The target was the UPF0102 protein Dshi_2830 from Dinoroseobacter shibae.

Target sequence: MTIAVQTRDLSPLARARQARGTRAMLSGAAAEARVERAYRDRGCDVLATRWRGSGGEVDLIVRRGDLLVFVEVKSSASYTRAIESLSLAQLTRIQNTALEFLDRSPDLAGLEMRFDLAVVEGSGRFRVLANITM

Starting nanobody, numbered sequentially rather than by an antibody scheme: AVQLQASGGGFVQPGGSLRLSCAASGFTFSLSIMGWFRQAPGKEREFVSYILYGGGITYYEDSVKGRFTISRDNSKNTVYLQMNSLRAEDTATYYCAARLPSEDIDETEVYWGQGTQVTVSS

Co-folded model of the target and the binder:
């Protein structure tokens, strides 16, 4: 149940590109941490953060009893714009990545899956649209 | 108060078409997932279709896929269900539903409208 955090060392030339990506990534990381706390406060166990499969990444994977929840986290100035950015391709990728996670986690077989969208605004306020695939 | 007003039901022969509408008020429509459910006499209410914000993401129950099309007009606060190639088993009361966002991960509020009757009969 230990969550691994990836780190990397970069060349000086890549640092400028990484700084721009890091700024967005740090904003995304802060949003993800905020959301992770909210799920932990609701009794969820965090199984993974930024879990990478062969075709995609899932921002947060949690478990509560017989429920396995795959969470996409969006950071946005407005909740409406964050919802507008959700695409069918992204949702399909997240669902396929979730199935890959289960293939590699046989002790989780048989759990009910749920997919959530969590949006964090610049103020730190967040909202959840639970069970977006019904 | 959240209100959902479904309309457009009626009597139609097998193979016919109907278009249902659901007018919404009392919430920010553009921030909702909208859906259609149906209930035949003596059966549990079942999922038909839903549509996410923006209209680009839709889901359908397998038996209606290819025949039914959900759409939304956020400027009119209205969701639609175009039903083609209707069959006798599509006979039911059709309900529109709205799911709104919450700050509580345990809240999955679904608001229901009054239904509109669809009868497919020769």

All structures and changes in binding described here were computed, and none was measured.

## Mutant 1

Versus the template (the best design so far, here the starting nanobody), p.Ile57Trp + p.Arg99Gln was predicted to bind worse. The mutations enlarged a CDR2 side chain and removed a positive charge from CDR3. Neither design could be placed reliably on the target, so contacts offered no explanation. Both mutations were dropped.

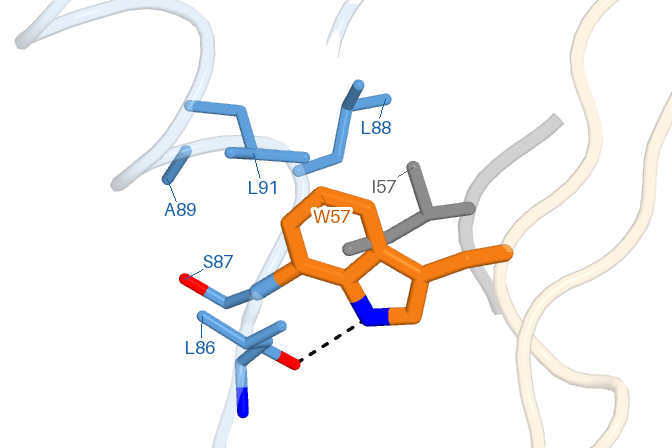
The p.Ile57Trp site, with the old side chain in gray, the new one in orange, and target residues including Leu86, Leu88 and Leu91 in blue. Only one of the repeated predictions is pictured each time, with dashes for its possible hydrogen bonds; a bond that most other predictions lack is treated as absent in the text.

## Mutant 2

What p.Leu31Glu produced was tighter predicted binding. The nanobody now had a well-defined pose, in which Glu31 of CDR1 lay against target Tyr79, hydrogen-bonded to target Thr80 and formed a salt bridge with target Arg127. Glutamate plausibly suited this partly aromatic, partly polar patch better than leucine, although which contact mattered was unclear. This mutant became the template.

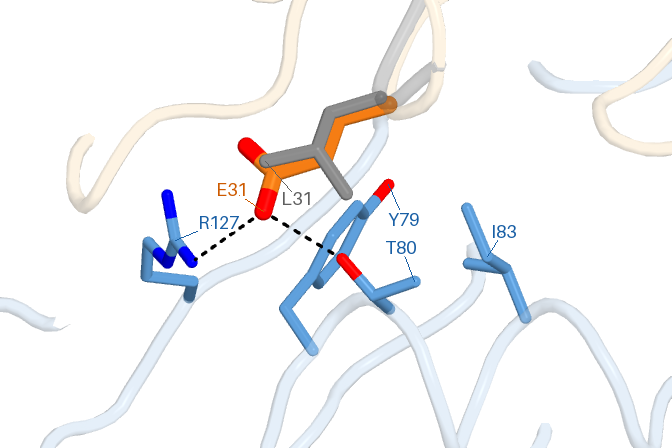
The p.Leu31Glu site with target Tyr79, Thr80, Ile83 and Arg127.

## Mutant 3

Under p.Glu31Phe + p.Ile105Val, modelled binding was essentially unaffected. Phe31 kept the contact with target Tyr79 but gave up the hydrogen bond and salt bridge. In CDR3, Val105 sat against target Tyr39, Arg42 and Phe126, as isoleucine had. New packing elsewhere, including binder Pro101 against target Leu129, may have offset the lost polar contacts. The template was kept.

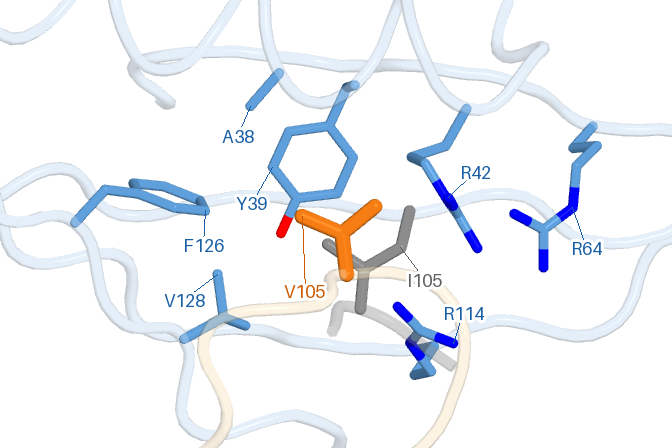
The p.Ile105Val site with target residues including Tyr39, Arg42 and Phe126.

## Mutant 4

In the prediction, p.Glu103Phe + p.Thr108Glu appeared strongly detrimental to binding. In the template's CDR3, Glu103 had formed a salt bridge with target Arg125, while Thr108 only grazed target Arg114, Ala130 and Asn131. The mutant had no dependable pose and was discarded. Losing the charge pair was a plausible cause, but the two mutations were not tested apart.

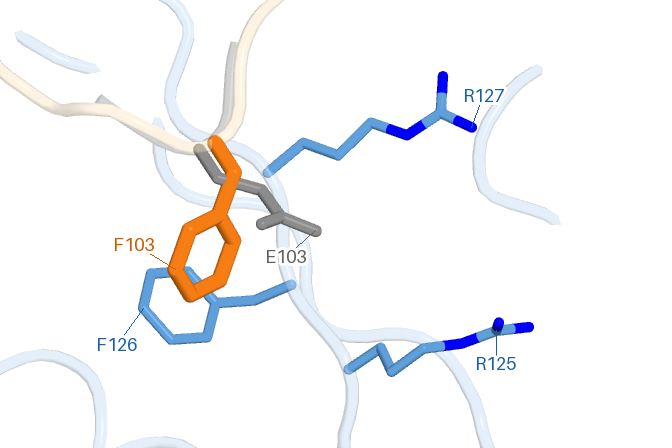
The p.Glu103Phe site with target Arg125, Phe126 and Arg127.

## Mutant 5

Against the template, p.Ile57Asn + p.Leu100Met was predicted to leave binding about the same. Ile57 had rested on the target loop from Leu86 to Leu88, whereas Asn57 hydrogen-bonded to the backbone of target Leu86. Binder Tyr59 took up contact with target Leu88, perhaps compensating. In CDR3, Met100 only brushed target Leu129, like the leucine before it. Neither mutation was kept.

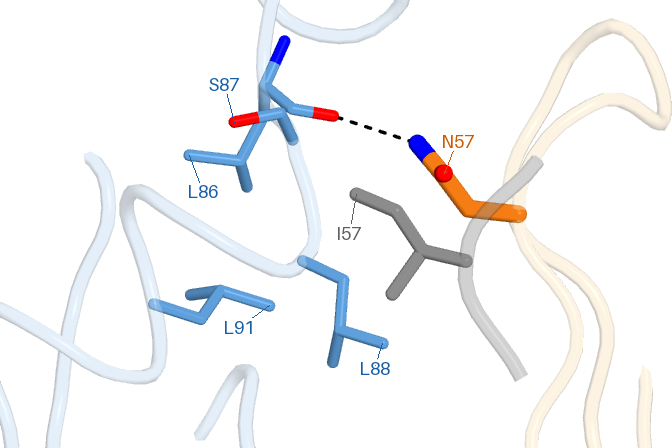
The p.Ile57Asn site with target Leu86, Ser87, Leu88 and Leu91.

## Mutant 6

Versus the template, p.Ser102Thr was predicted to bind about equally well. This CDR3 residue hydrogen-bonded to target Val128 backbone to backbone, an interaction that survived the added methyl group. Gains elsewhere, including a hydrogen bond from binder Ser30 to target Thr80, brought no clear benefit. The template stayed.

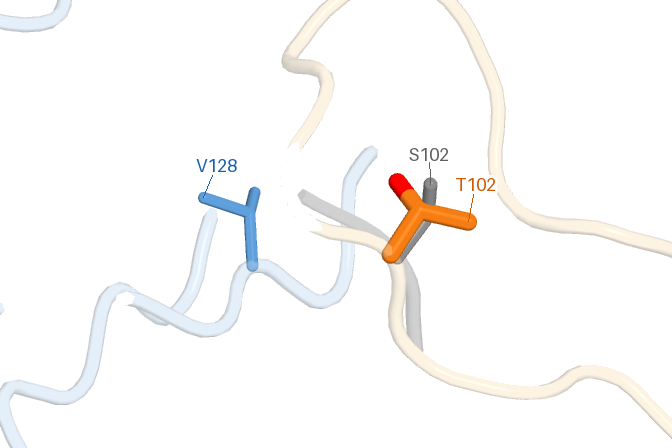
The p.Ser102Thr site with target Val128.

## Mutant 7

What p.Glu31Val + p.Arg99Asn produced was weaker predicted binding. Arg99 had hydrogen-bonded to the backbone of target Ala130 and Asn131 and leaned on target Met134. Asparagine probably lacked that reach, and valine had no polar group to replace the carboxylate of Glu31. Either loss could have contributed, but the mutant's pose was too uncertain to tell. It was set aside.

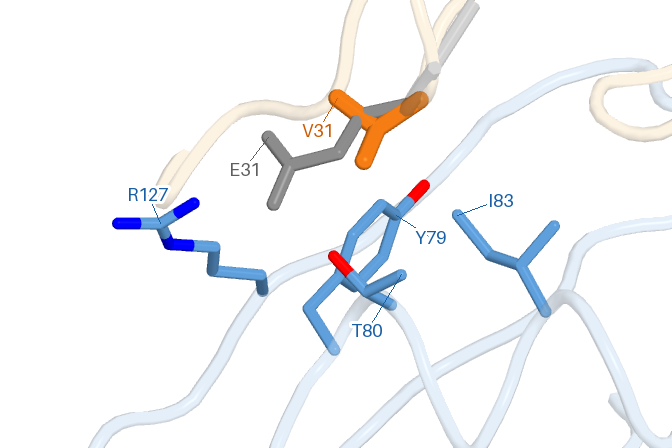
The p.Glu31Val site with target Tyr79, Thr80, Ile83 and Arg127.

## Mutant 8

Under p.Ile105Val alone, computed binding was about unchanged. Val105 retained the contacts with target Tyr39, Arg42 and Phe126, added target Ala38 and Val128, and kept the hydrogen bond from its own backbone to target Arg114. The pocket apparently did not need isoleucine's extra carbon. The template remained mutant 2.

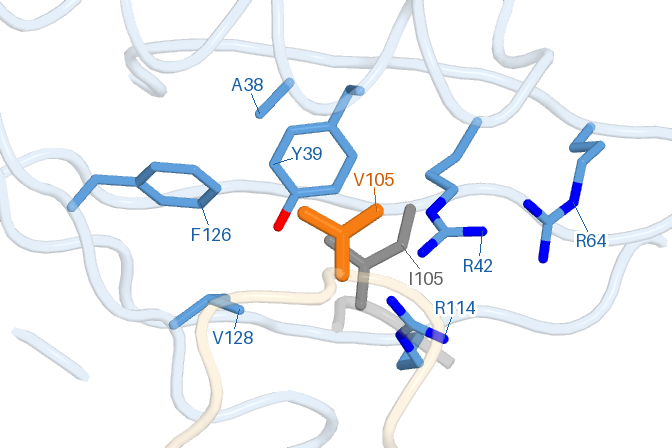
The p.Ile105Val site with target residues including Ala38, Tyr39, Phe126 and Val128.

## Mutant 9

In the model, p.Ile105Trp appeared inconsequential for binding. Trp105 kept isoleucine's partners and also reached target Ala38 and Val128, but the pose shifted. Binder Glu31 and Pro101 lost their packing against target Tyr79, while Glu31 settled against target Ile83 and Arg127. The larger ring seemed to be accommodated by trading contacts, and it was not adopted.

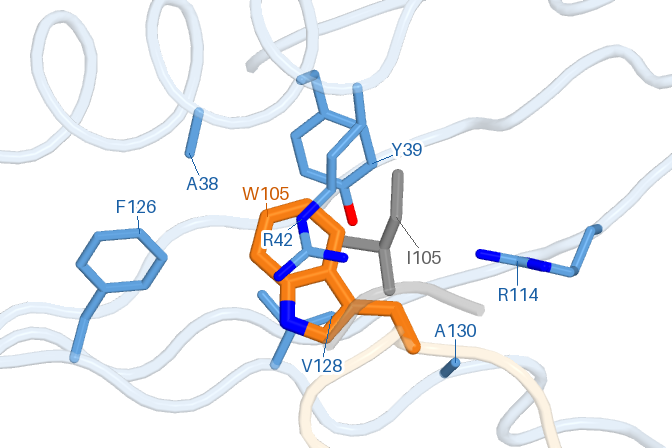
The p.Ile105Trp site with target residues including Tyr39, Arg42, Phe126 and Val128.

## Mutant 10

Against the template, p.Leu52Ser + p.Tyr53Ile was predicted to leave the nanobody a poorer binder. In CDR2, Leu52 had skimmed target Leu86 and Leu91, whereas Ser52 made no consistent contact. Tyr53 had lain against target Ile83 and Glu84, and Ile53 met target Tyr79 and Ile83. Losing a nonpolar side chain at 52 beside a hydrophobic surface may have hurt, but its effect was not isolated. Both mutations were dropped.

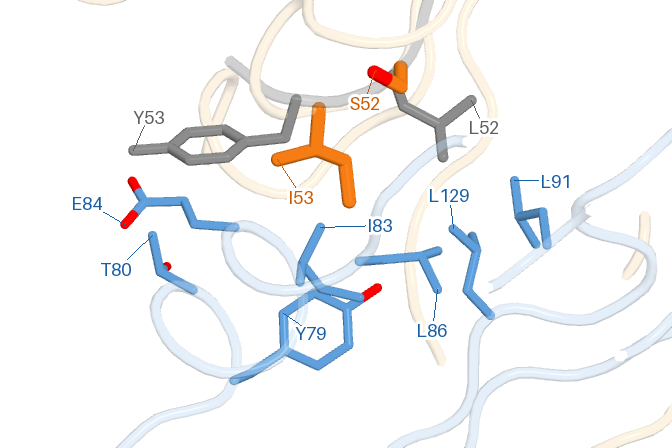
The p.Leu52Ser + p.Tyr53Ile sites with target residues including Tyr79, Ile83, Glu84 and Leu86.

## Mutant 11

Versus the template, p.Ser102Thr + p.Glu107Asp was predicted to bind better. Locally little changed: Thr102 kept the backbone bond to target Val128, and Asp107, like glutamate, hardly reached target Ala130. Nearby in CDR3, however, Asp104 and Asp106 gained salt bridges with target Arg42, which lost its hydrogen bond to the backbone of binder Glu103.

Since p.Ser102Thr alone had been neutral, the gain pointed to p.Glu107Asp, by itself or in combination. The shorter side chain may have helped the acidic loop settle against the arginine. This mutant became the template.

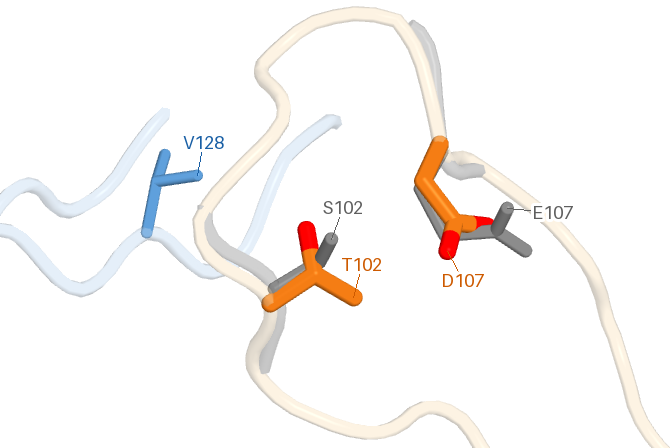
The p.Ser102Thr + p.Glu107Asp sites with target Val128.

## Mutant 12

What p.Leu52Ile + p.Ile105Val produced was tighter modelled binding. Leu52 had made only glancing contact with target Leu86, while Ile52 fitted against target Ile83. Val105 preserved the pocket contacts apart from target Val128. Because p.Ile105Val had been neutral on the earlier template, better hydrophobic packing at 52 was the likelier explanation, though it was not tested alone. Both mutations entered the template.

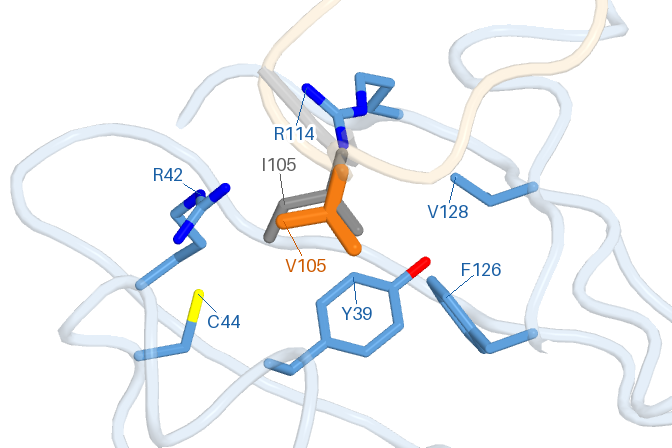
The p.Ile105Val site with target residues including Tyr39, Arg42, Arg114 and Phe126.

## Mutant 13

Under p.Tyr53Gly + p.Gly55Asn, predicted binding was far better. Tyr53 had covered target Ile83 and Glu84 and hydrogen-bonded to the latter, whereas Gly53 scarcely met Ile83. Gly55 had grazed target Leu86, and Asn55 had no lasting target contact. Elsewhere, binder Pro101 gained packing against target Arg127.

These contacts did not explain so large a gain. Moving the glycine may have let CDR2 adopt a more favorable shape, but neither mutation could be credited separately. This mutant became the template.

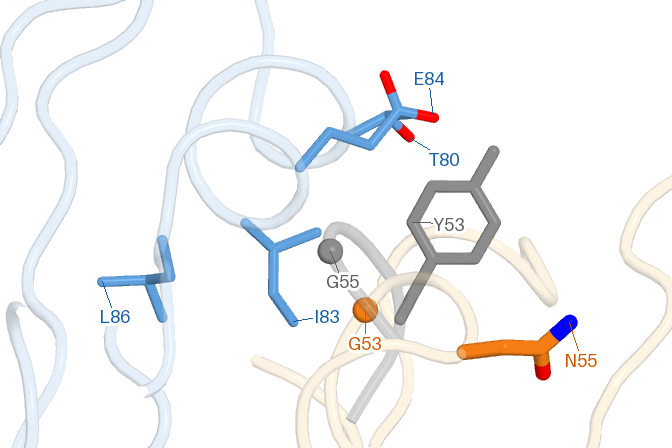
The p.Tyr53Gly + p.Gly55Asn sites with target Thr80, Ile83, Glu84 and Leu86.

## Mutant 14

In the prediction, p.Glu31Trp + p.Ile33Phe appeared highly detrimental to binding. Trp31 still met target Tyr79 and hydrogen-bonded to target Thr80, but the salt bridge to target Arg127 was gone. Phe33 touched target Leu129 and Ile132, as isoleucine had. Binder Tyr50 lost its hydrogen bond to the backbone of target Ile132, and binder Ile52 parted from target Ile83.

Mutant 3 had tolerated losing the same salt bridge, so the added bulk in CDR1 may have mattered here by disturbing neighboring contacts. The template was retained.

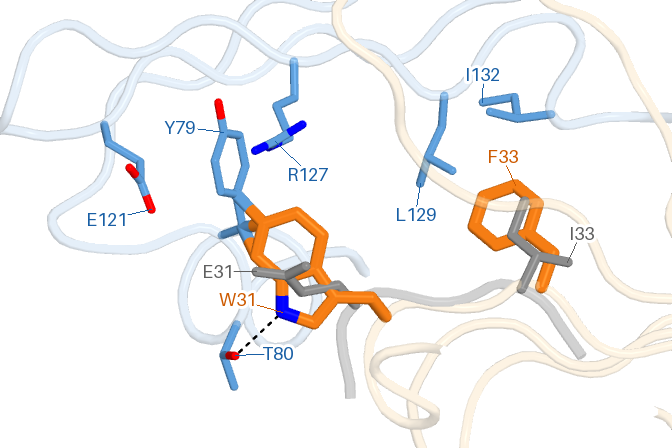
The p.Glu31Trp + p.Ile33Phe sites with target residues including Tyr79, Arg127, Leu129 and Ile132.

## Mutant 15

Against the template, p.Arg99Met + p.Asp106Gln was predicted to leave the nanobody a far poorer binder. Met99 lost arginine's hydrogen bonds to the backbone of target Ala130 and Asn131 and merely brushed target Leu129. Gln106 lost aspartate's salt bridge with target Arg64 and only skimmed target Ala130. Either loss could have been responsible, and new contacts from binder Asn55 apparently did not compensate. Both mutations were dropped.

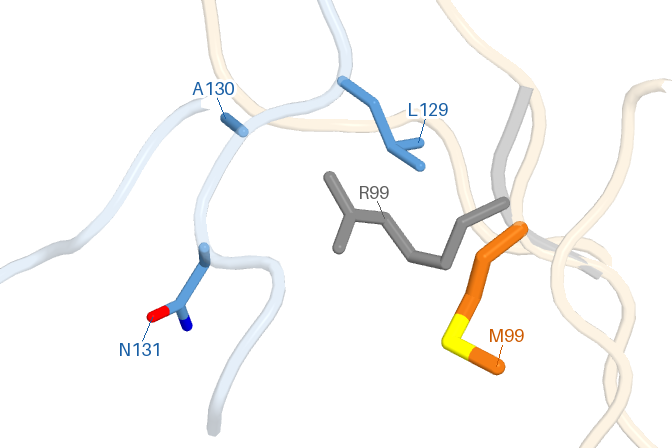
The p.Arg99Met site with target Leu129, Ala130 and Asn131.

## The resulting design

Mutant 13 was the best overall and was predicted to bind far better than the start, with a confidently modelled interface. It carried p.Leu31Glu + p.Leu52Ile + p.Tyr53Gly + p.Gly55Asn + p.Ser102Thr + p.Ile105Val + p.Glu107Asp.

Final sequence: AVQLQASGGGFVQPGGSLRLSCAASGFTFSESIMGWFRQAPGKEREFVSYIIGGNGITYYEDSVKGRFTISRDNSKNTVYLQMNSLRAEDTATYYCAARLPTEDVDDTEVYWGQGTQVTVSS

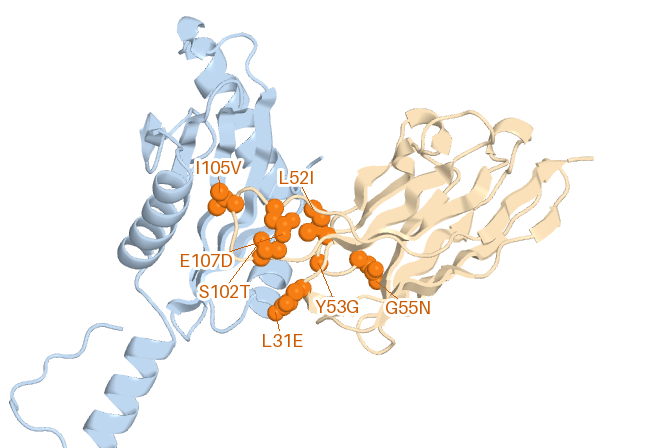
The whole final complex, with the target in pale blue, the binder in pale orange and side chains that differ from the start as orange spheres.

## What the predictions favored

The predictions favored an acidic CDR3 facing the target's arginines, with binder Glu103, Asp104 and Asp106 paired with target Arg125, Arg42 and Arg64, respectively. Binder position 102 supplied a backbone bond to target Val128, and threonine there was favored together with Asp107. Position 105 accepted valine, isoleucine or tryptophan against target Tyr39 and Phe126, with no reward for size. Binder Arg99 reached the target backbone, and every mutant replacing it fared worse, though each carried a second mutation.

Outside CDR3, glutamate was favored over leucine at binder position 31, beside target Tyr79 and Arg127, and phenylalanine was tolerated. Binder Ile33, Phe37, Tyr50, Ile52 and Ile57 covered a largely nonpolar target surface including Ile83, Leu88, Leu129, Ile132 and Met134, although position 57 also tolerated asparagine. Binder Gly53 and Asn55 were favored as a pair despite little direct contact.

On the evidence of paired mutations, the changes to avoid were removing CDR3 charges at 99, 103 or 106, placing large aromatics at both 31 and 33, and combining serine at 52 with isoleucine at 53.